Ranking variants of a minibinder against 6-pyruvoyl tetrahydrobiopterin synthase

The target is 6-pyruvoyl tetrahydrobiopterin synthase.

Target sequence: MSAAGDLRRRARLSRLVSFSASHRLHSPSLSDEENLRVFGKCNNPNGHGHNYKVVVTVHGEIDPVTGMVMNLTDLKEYMEEAIMKPLDHKNLDLDVPYFADAVSTTENVAVYIWESLQKLLPVGALYKVKVFETDNNIVVYKGE

Starting binder sequence: GERERQAELDRLFAELAAAHAEAQRLLQLAAEYGTPEDYFRTRAETRARNQPIRRRILAVRRRQ

A model of the two together, with the target as the first chain:
Amino acid sequence: MSAAGDLRRRARLSRLVSFSASHRLHSPSLSDEENLRVFGKCNNPNGHGHNYKVVVTVHGEIDPVTGMVMNLTDLKEYMEEAIMKPLDHKNLDLDVPYFADAVSTTENVAVYIWESLQKLLPVGALYKVKVFETDNNIVVYKGE
Amino acid sequence: GERERQAELDRLFAELAAAHAEAQRLLQLAAEYGTPEDYFRTRAETRARNQPIRRRILAVRRRQ
Repeated sequence: MSAAGDLRRRARLSRLVSFSASHRLHSPSLSDEENLRVFGKCNNPNGHGHNYKVVVTVHGEIDPVTGMVMNLTDLKEYMEEAIMKPLDHKNLDLDVPYFADAVSTTENVAVYIWESLQKLLPVGALYKVKVFETDNNIVVYKGE
Repeated sequence: GERERQAELDRLFAELAAAHAEAQRLLQLAAEYGTPEDYFRTRAETRARNQPIRRRILAVRRRQ
């Protein structure tokens, strides 16, 4: 591939990490009765846990000299900072300040991760965050 | 303490945001007026220039 390669050759690159966390679905804006009705078993004051999987997708032009969209070692470091260090083996509501005021739904976990990565990653690189709360409960967030 | 660490993080993220804005401007100019080689060189240079800020943020958070 020449150094003058096509600027428009673009790719998406994904990396998967897993973390374990506990939480309770509880909104301070709802009464105790409303919380139980809305969240059911997930409102148990003792909490519960999930083994989350997170797929982060970045995108951009393929450098014709290096063949890269992004250095994978760098992406690993960004994901460690944005996902693993703040969330792994934590109680989301008690250990993560963001969730003191936000209900720790899978949607809000995806938003949290997106916002954290968007601050760290090179401009324009972040494409998608996909969070598996379980194999069956999946959220995709693309910053919209 | 924790408030001092958060203040340092806030300053570093503000610095990174400014660096990202400059990188975006330079990349737009290279894409519009430069060759593909200029674009990729600019991308590599801005990423390398801004990486110390990112590494500083990571280091501050790892002190936990």

Every structure and effect described here is a computational prediction, and none has been confirmed by experiment.

The first candidate carries Y39H, in the binder's second helix, and is predicted to be very harmful. In the starting design, Tyr39 rests against the target's Leu7 and Glu61 and hydrogen bonds to that glutamate. Histidine is shorter and may be unable to span the same gap. This is an inference, because the candidate cannot be placed reliably on the target.

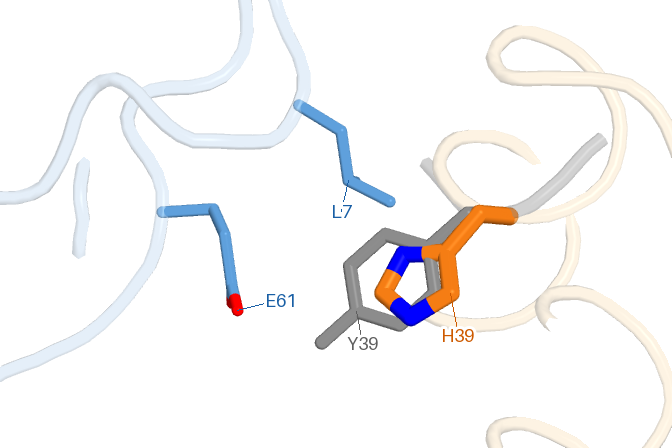
Y39H is overlaid on the starting pose near target Leu7 and Glu61, with the old side chain in gray, the new one in orange and target residues in blue. Here and below, any dashes link polar atoms that lie close in one sampled model; some don't hold up in repeat predictions, and the text doesn't count them.

The next mutation, R62D, near the end of the second helix, is expected to hurt badly. Binder Arg62 lies close to the target's Lys85, so reversing its charge might seem to turn repulsion into attraction. However, the target's Glu77 and Glu81 are also in this region and could repel an aspartate. The prediction offers no dependable arrangement in which to check this.

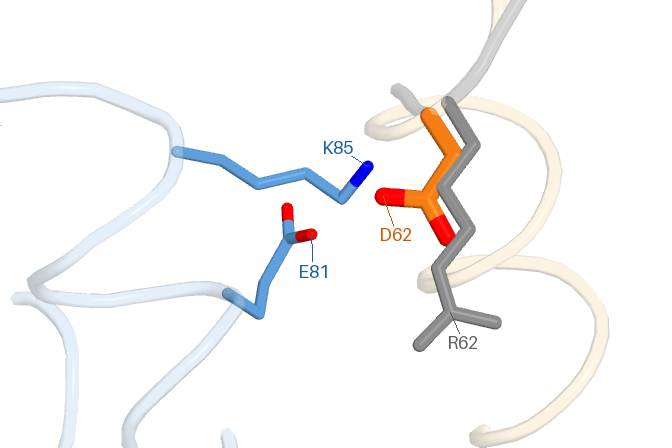
R62D is overlaid on the starting pose beside target Glu81 and Lys85.

Pairing F40K with Q51T, both in the second helix, is predicted to be strongly harmful. Binder Phe40 lies across a loop surface formed by target Leu7, Glu61, Ile62, Asp63 and Pro64, while binder Gln51 hydrogen bonds to target Tyr78. Lysine lacks the flat face of a ring, and threonine has less reach than glutamine. The candidate's placement is uncertain, and either mutation could be responsible.

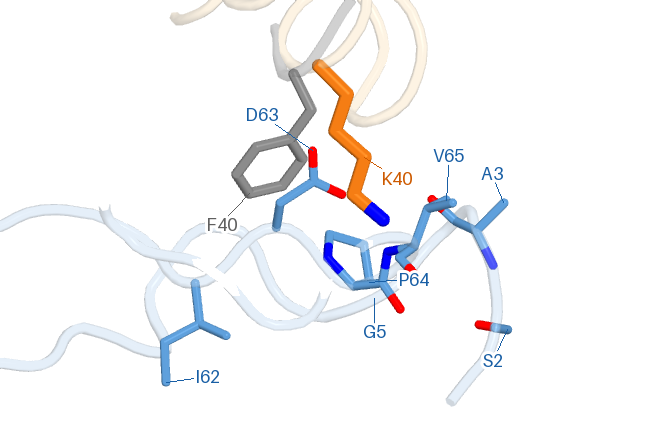
F40K is shown on the starting pose with target residues including Ile62, Asp63 and Pro64.

R47K, in the middle of the second helix, is expected to hurt a great deal. Binder Arg47 hydrogen bonds to the backbone of target Val69 and leans on target Pro122. Lysine keeps the charge but gives no trustworthy model of the complex, which suggests that a positive charge alone does not satisfy this position.

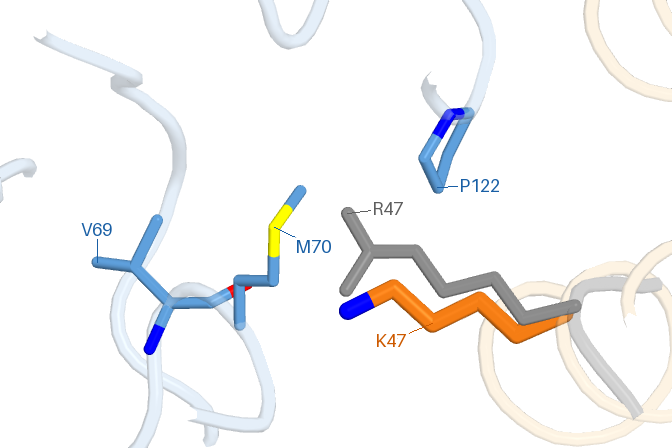
R47K is laid onto the starting pose among target Val69, Met70 and Pro122.

A candidate with H20R in the first helix and F40Y in the second is predicted to be harmful. Binder His20 hydrogen bonds to the backbone of target Leu121, where arginine would bring a longer side chain with a broad tip. Tyrosine keeps the ring of binder Phe40 but adds a hydroxyl that needs room and a polar partner. With both changed and no reliable structure, the cause stays open.

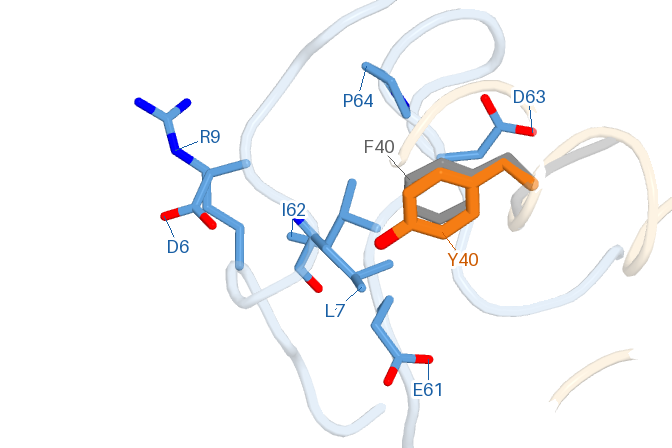
F40Y appears on the starting pose with target residues including Leu7, Glu61, Asp63 and Pro64.

Combining L16W in the first helix with R54L in the second is expected to hurt severely. Binder Leu16 only grazes target Lys119 and Leu120, whereas binder Arg54 lies against target Tyr78 and Pro122 and hydrogen bonds to the backbone of Leu120. A leucine side chain cannot make that bond, and tryptophan may be too bulky for its site. The modelled complex is too uncertain to distinguish these possibilities.

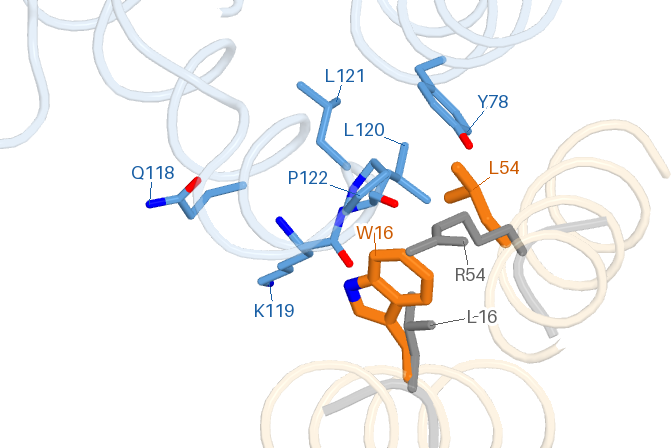
R54L and L16W are overlaid on the starting pose near target Tyr78 and the stretch from Gln118 to Pro122.

L58R, toward the end of the second helix, is predicted to be very harmful. Binder Leu58 sits against target Glu81, so an arginine might seem well placed for a salt bridge, yet no convincing pose emerges. Glutamate has a hydrocarbon stem as well as a charged tip, and a compact nonpolar neighbor may fit it better here.

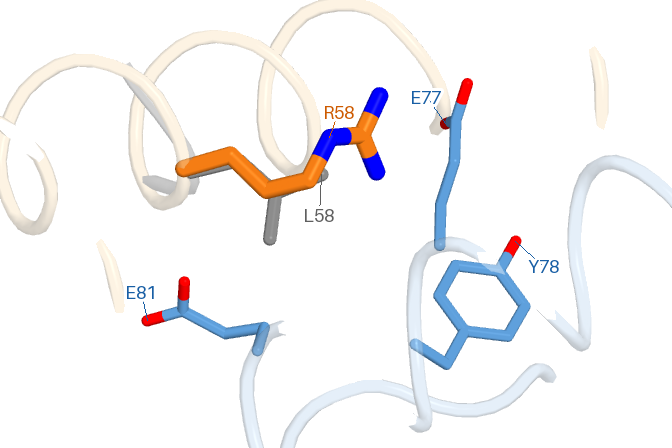
L58R is shown on the starting pose facing target Glu77, Tyr78 and Glu81.

At the same position, L58H is also expected to hurt greatly. Histidine offers target Glu81 a polar ring in place of leucine's branched hydrocarbon, and its contacts cannot be assigned with confidence. Taken with the arginine result, this suggests that binder position 58 depends on leucine's shape or nonpolar character.

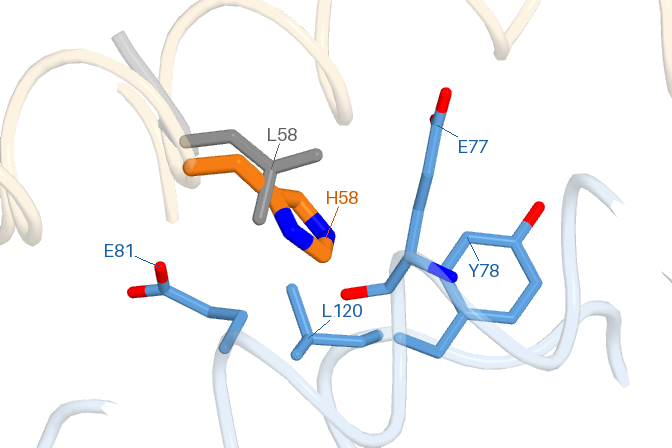
L58H is laid onto the starting pose beside target Glu77, Tyr78, Glu81 and Leu120.

The Y39F candidate is predicted to be strongly harmful, leaving the starting sequence as the best design so far. It removes only the hydroxyl of binder Tyr39, the group that hydrogen bonds to target Glu61, and keeps the ring that meets target Leu7. Even so, the binder has no well-defined placement. Since neither phenylalanine nor histidine substitutes, the site probably needs a hydrogen bonding group held at tyrosine's reach.

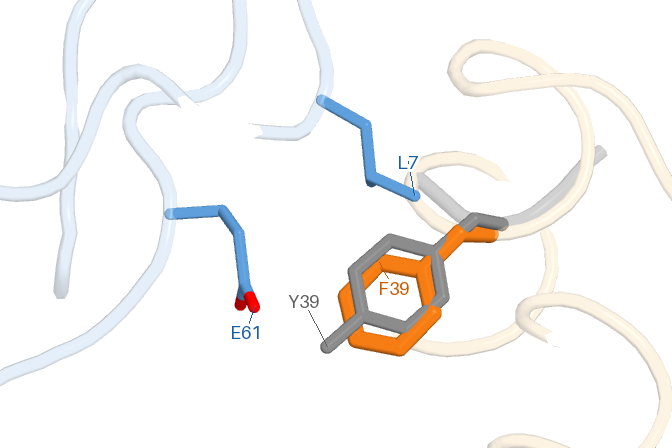
Y39F is overlaid on the starting pose next to target Leu7 and Glu61.

Together, H20K in the first helix and R61M in the second are predicted to be helpful. Binder Lys20 keeps histidine's hydrogen bond to the backbone of target Leu121 and also reaches that of Gln118, as suits a flexible amine among carbonyl oxygens. Binder Met61 still touches target Glu81 but gives up arginine's salt bridge to it. Meanwhile, binder Arg62 gains salt bridges to target Glu77 and Glu81, and binder Leu58 settles against target Tyr78. Removing Arg61 may free the acidic patch for its neighbor, although neither mutation can be credited alone. Both are carried forward in the best design so far.

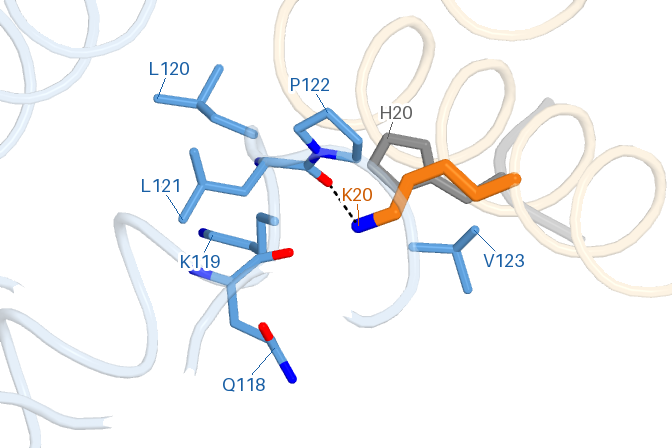
H20K is shown beside the target segment from Gln118 to Val123.

Adding F13Q in the first helix and P36Y early in the second is expected to hurt badly. Binder Phe13 covers target Lys119 and Leu120, while binder Pro36 just brushes target Ser2. Glutamine would give up a nonpolar face, and tyrosine would put a large ring where a compact proline sat. No reliable pose shows which matters more, and neither mutation is kept.

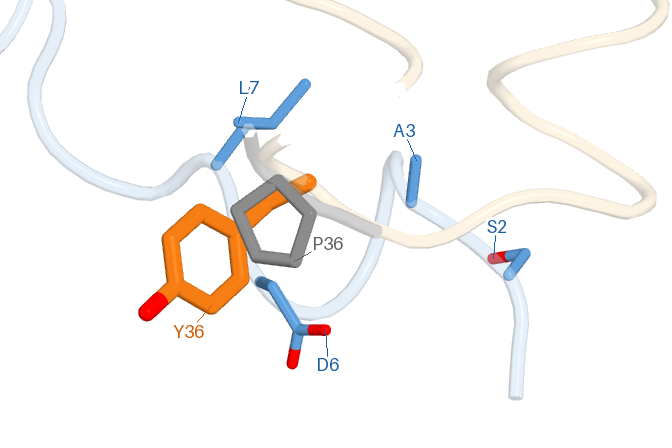
P36Y is shown with target Ser2, Ala3, Asp6 and Leu7.

A31R, in the first helix, is expected to help. Binder Ala31 has no consistent contact with the target, but the much longer arginine forms a salt bridge with target Glu61, which binder Tyr39 and Arg43 already engage. It also comes near the positive charge of target Arg10, a cost that the new pairing apparently outweighs. A31R joins H20K and R61M in the best design so far.

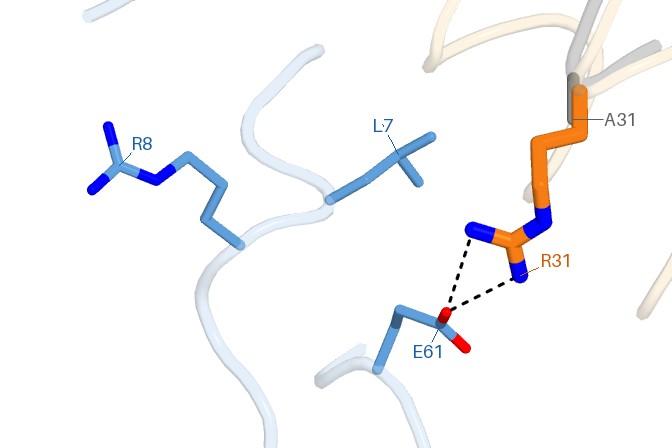
A31R is shown near target Leu7, Arg8 and Glu61.

A candidate carrying F40I and R54F, both in the second helix, is predicted to be very harmful. Isoleucine is nonpolar but may not cover the target loop from Glu61 to Pro64 as binder Phe40 does. Phenylalanine at position 54 might still meet target Tyr78, but its ring cannot replace arginine's hydrogen bond to the backbone of target Leu120. Both explanations are tentative, because the mutations come together and the pose is unresolved.

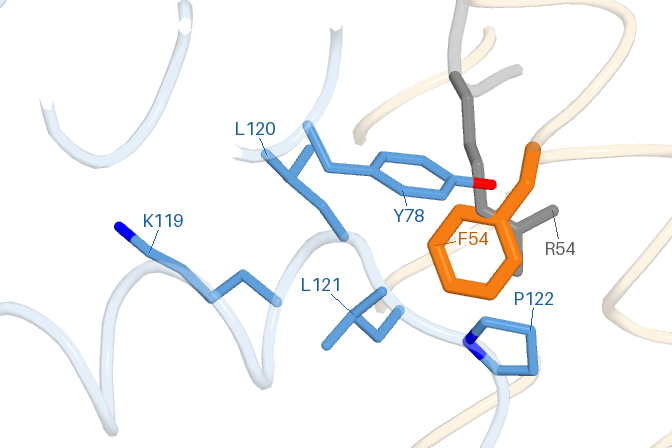
R54F is shown with target Tyr78 and the stretch from Lys119 to Pro122.

R62M is expected to hurt severely. In the best design so far, binder Arg62 lies against target Glu77 and forms salt bridges with Glu77 and Glu81, despite the nearby Lys85. Methionine removes the like charge and rests against Lys85, but loses the links to the glutamates. As with R62D, the likely lesson is that matching the acidic patch matters more than avoiding the lysine.

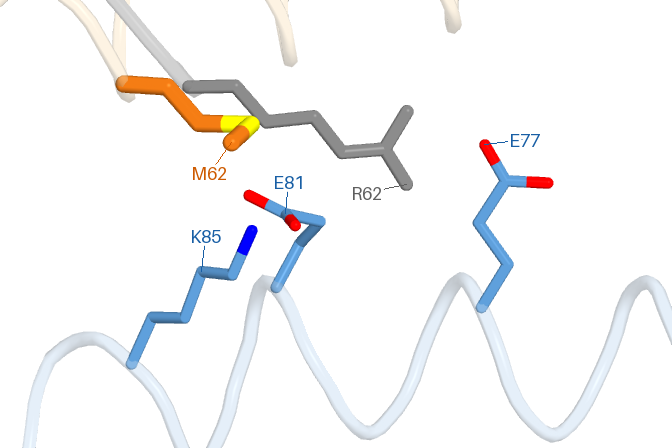
R62M is shown alongside target Glu77, Glu81 and Lys85.

The R47P candidate is predicted to be harmful. Proline touches target Asp74 but gives up arginine's contacts with target Val69 and Pro122. Elsewhere, binder Gln51 loses its hydrogen bond to target Tyr78, and binder Phe13 parts from target Leu120. There are gains too: binder Lys20 and Arg43 bond to the backbone of target Lys119 and Val69, respectively, and binder Arg54 pairs with target Glu77. Proline tends to distort a helix, which may explain such widespread shifts. The mutation is not kept.

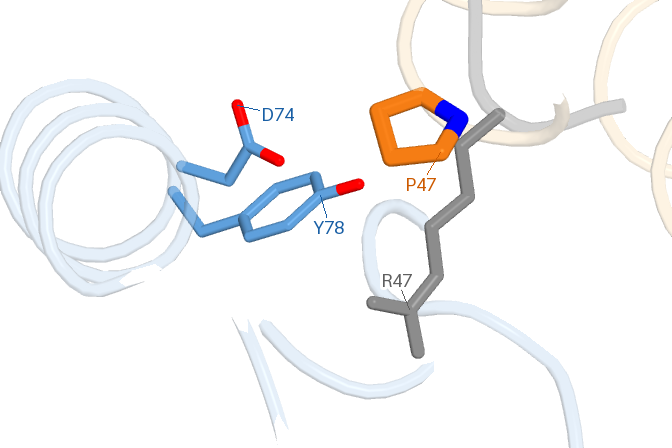
R47P is shown near target Asp74 and Tyr78, with the earlier binder laid onto the new pose.

At the same position, R47Y is predicted to be helpful. Tyrosine gives up the hydrogen bond to the backbone of target Val69, but stays against Pro122, lies along Asp74 and hydrogen bonds to Asp74 and Tyr78. Binder Lys20 gains a bond to the backbone of target Lys119, while binder Arg54 loses touch with target Pro122. Tyrosine and arginine each offer a flat group that can both pack and hydrogen bond, which may be why they rank above lysine and proline. R47Y is kept.

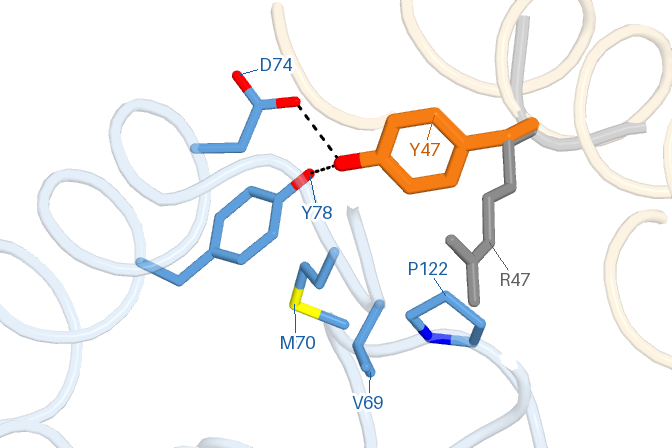
R47Y is shown among target Val69, Met70, Asp74, Tyr78 and Pro122.

The best design overall carries H20K, A31R, R47Y and R61M. It ranks far above the starting design, and its interface is predicted with confidence.

Final binder sequence: GERERQAELDRLFAELAAAKAEAQRLLQLAREYGTPEDYFRTRAETYARNQPIRRRILAVMRRQ

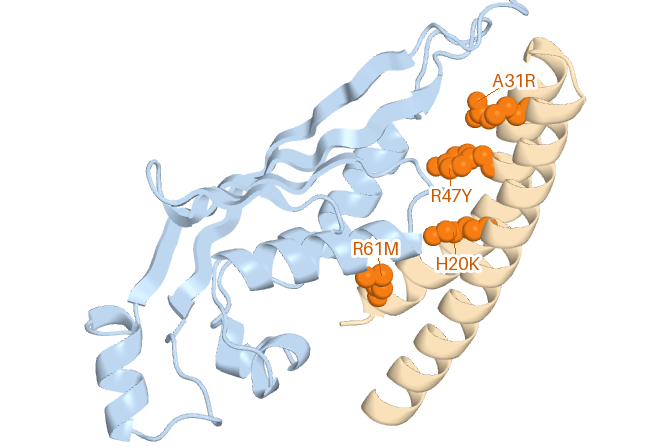
The whole final complex is shown with the target in pale blue, the binder in pale orange and the side chains that differ from the start as orange spheres.

The predictions favor a binder that surrounds the target's Glu61 loop with aromatic and positive side chains. Binder Tyr39 supplies a ring and a hydroxyl, Phe40 a broad nonpolar face, and Arg31 and Arg43 the salt bridges. Along the target's acidic helix, they favor tyrosine at binder position 47 to meet Asp74 and Tyr78, leucine at 58 for close packing, and arginine at 62 to pair with Glu77 and Glu81, accompanied by a hydrogen bonding Gln51 and an uncharged Met61. At the target segment from Gln118 to Val123, the preferred design reaches the backbone with the long donors Lys20 and Arg54, while Phe13 and Gln24 provide packing.

The predictions disfavor histidine or phenylalanine at binder position 39, lysine or proline at 47, arginine or histidine at 58, and loss of the positive charge at 62. Replacing Phe13, Phe40, Gln51 or Arg54 also looks risky, though that evidence comes only from paired mutations. Positive charge is expected to help only where its reach and shape suit the site, and even a swap that looks conservative can carry a large predicted cost.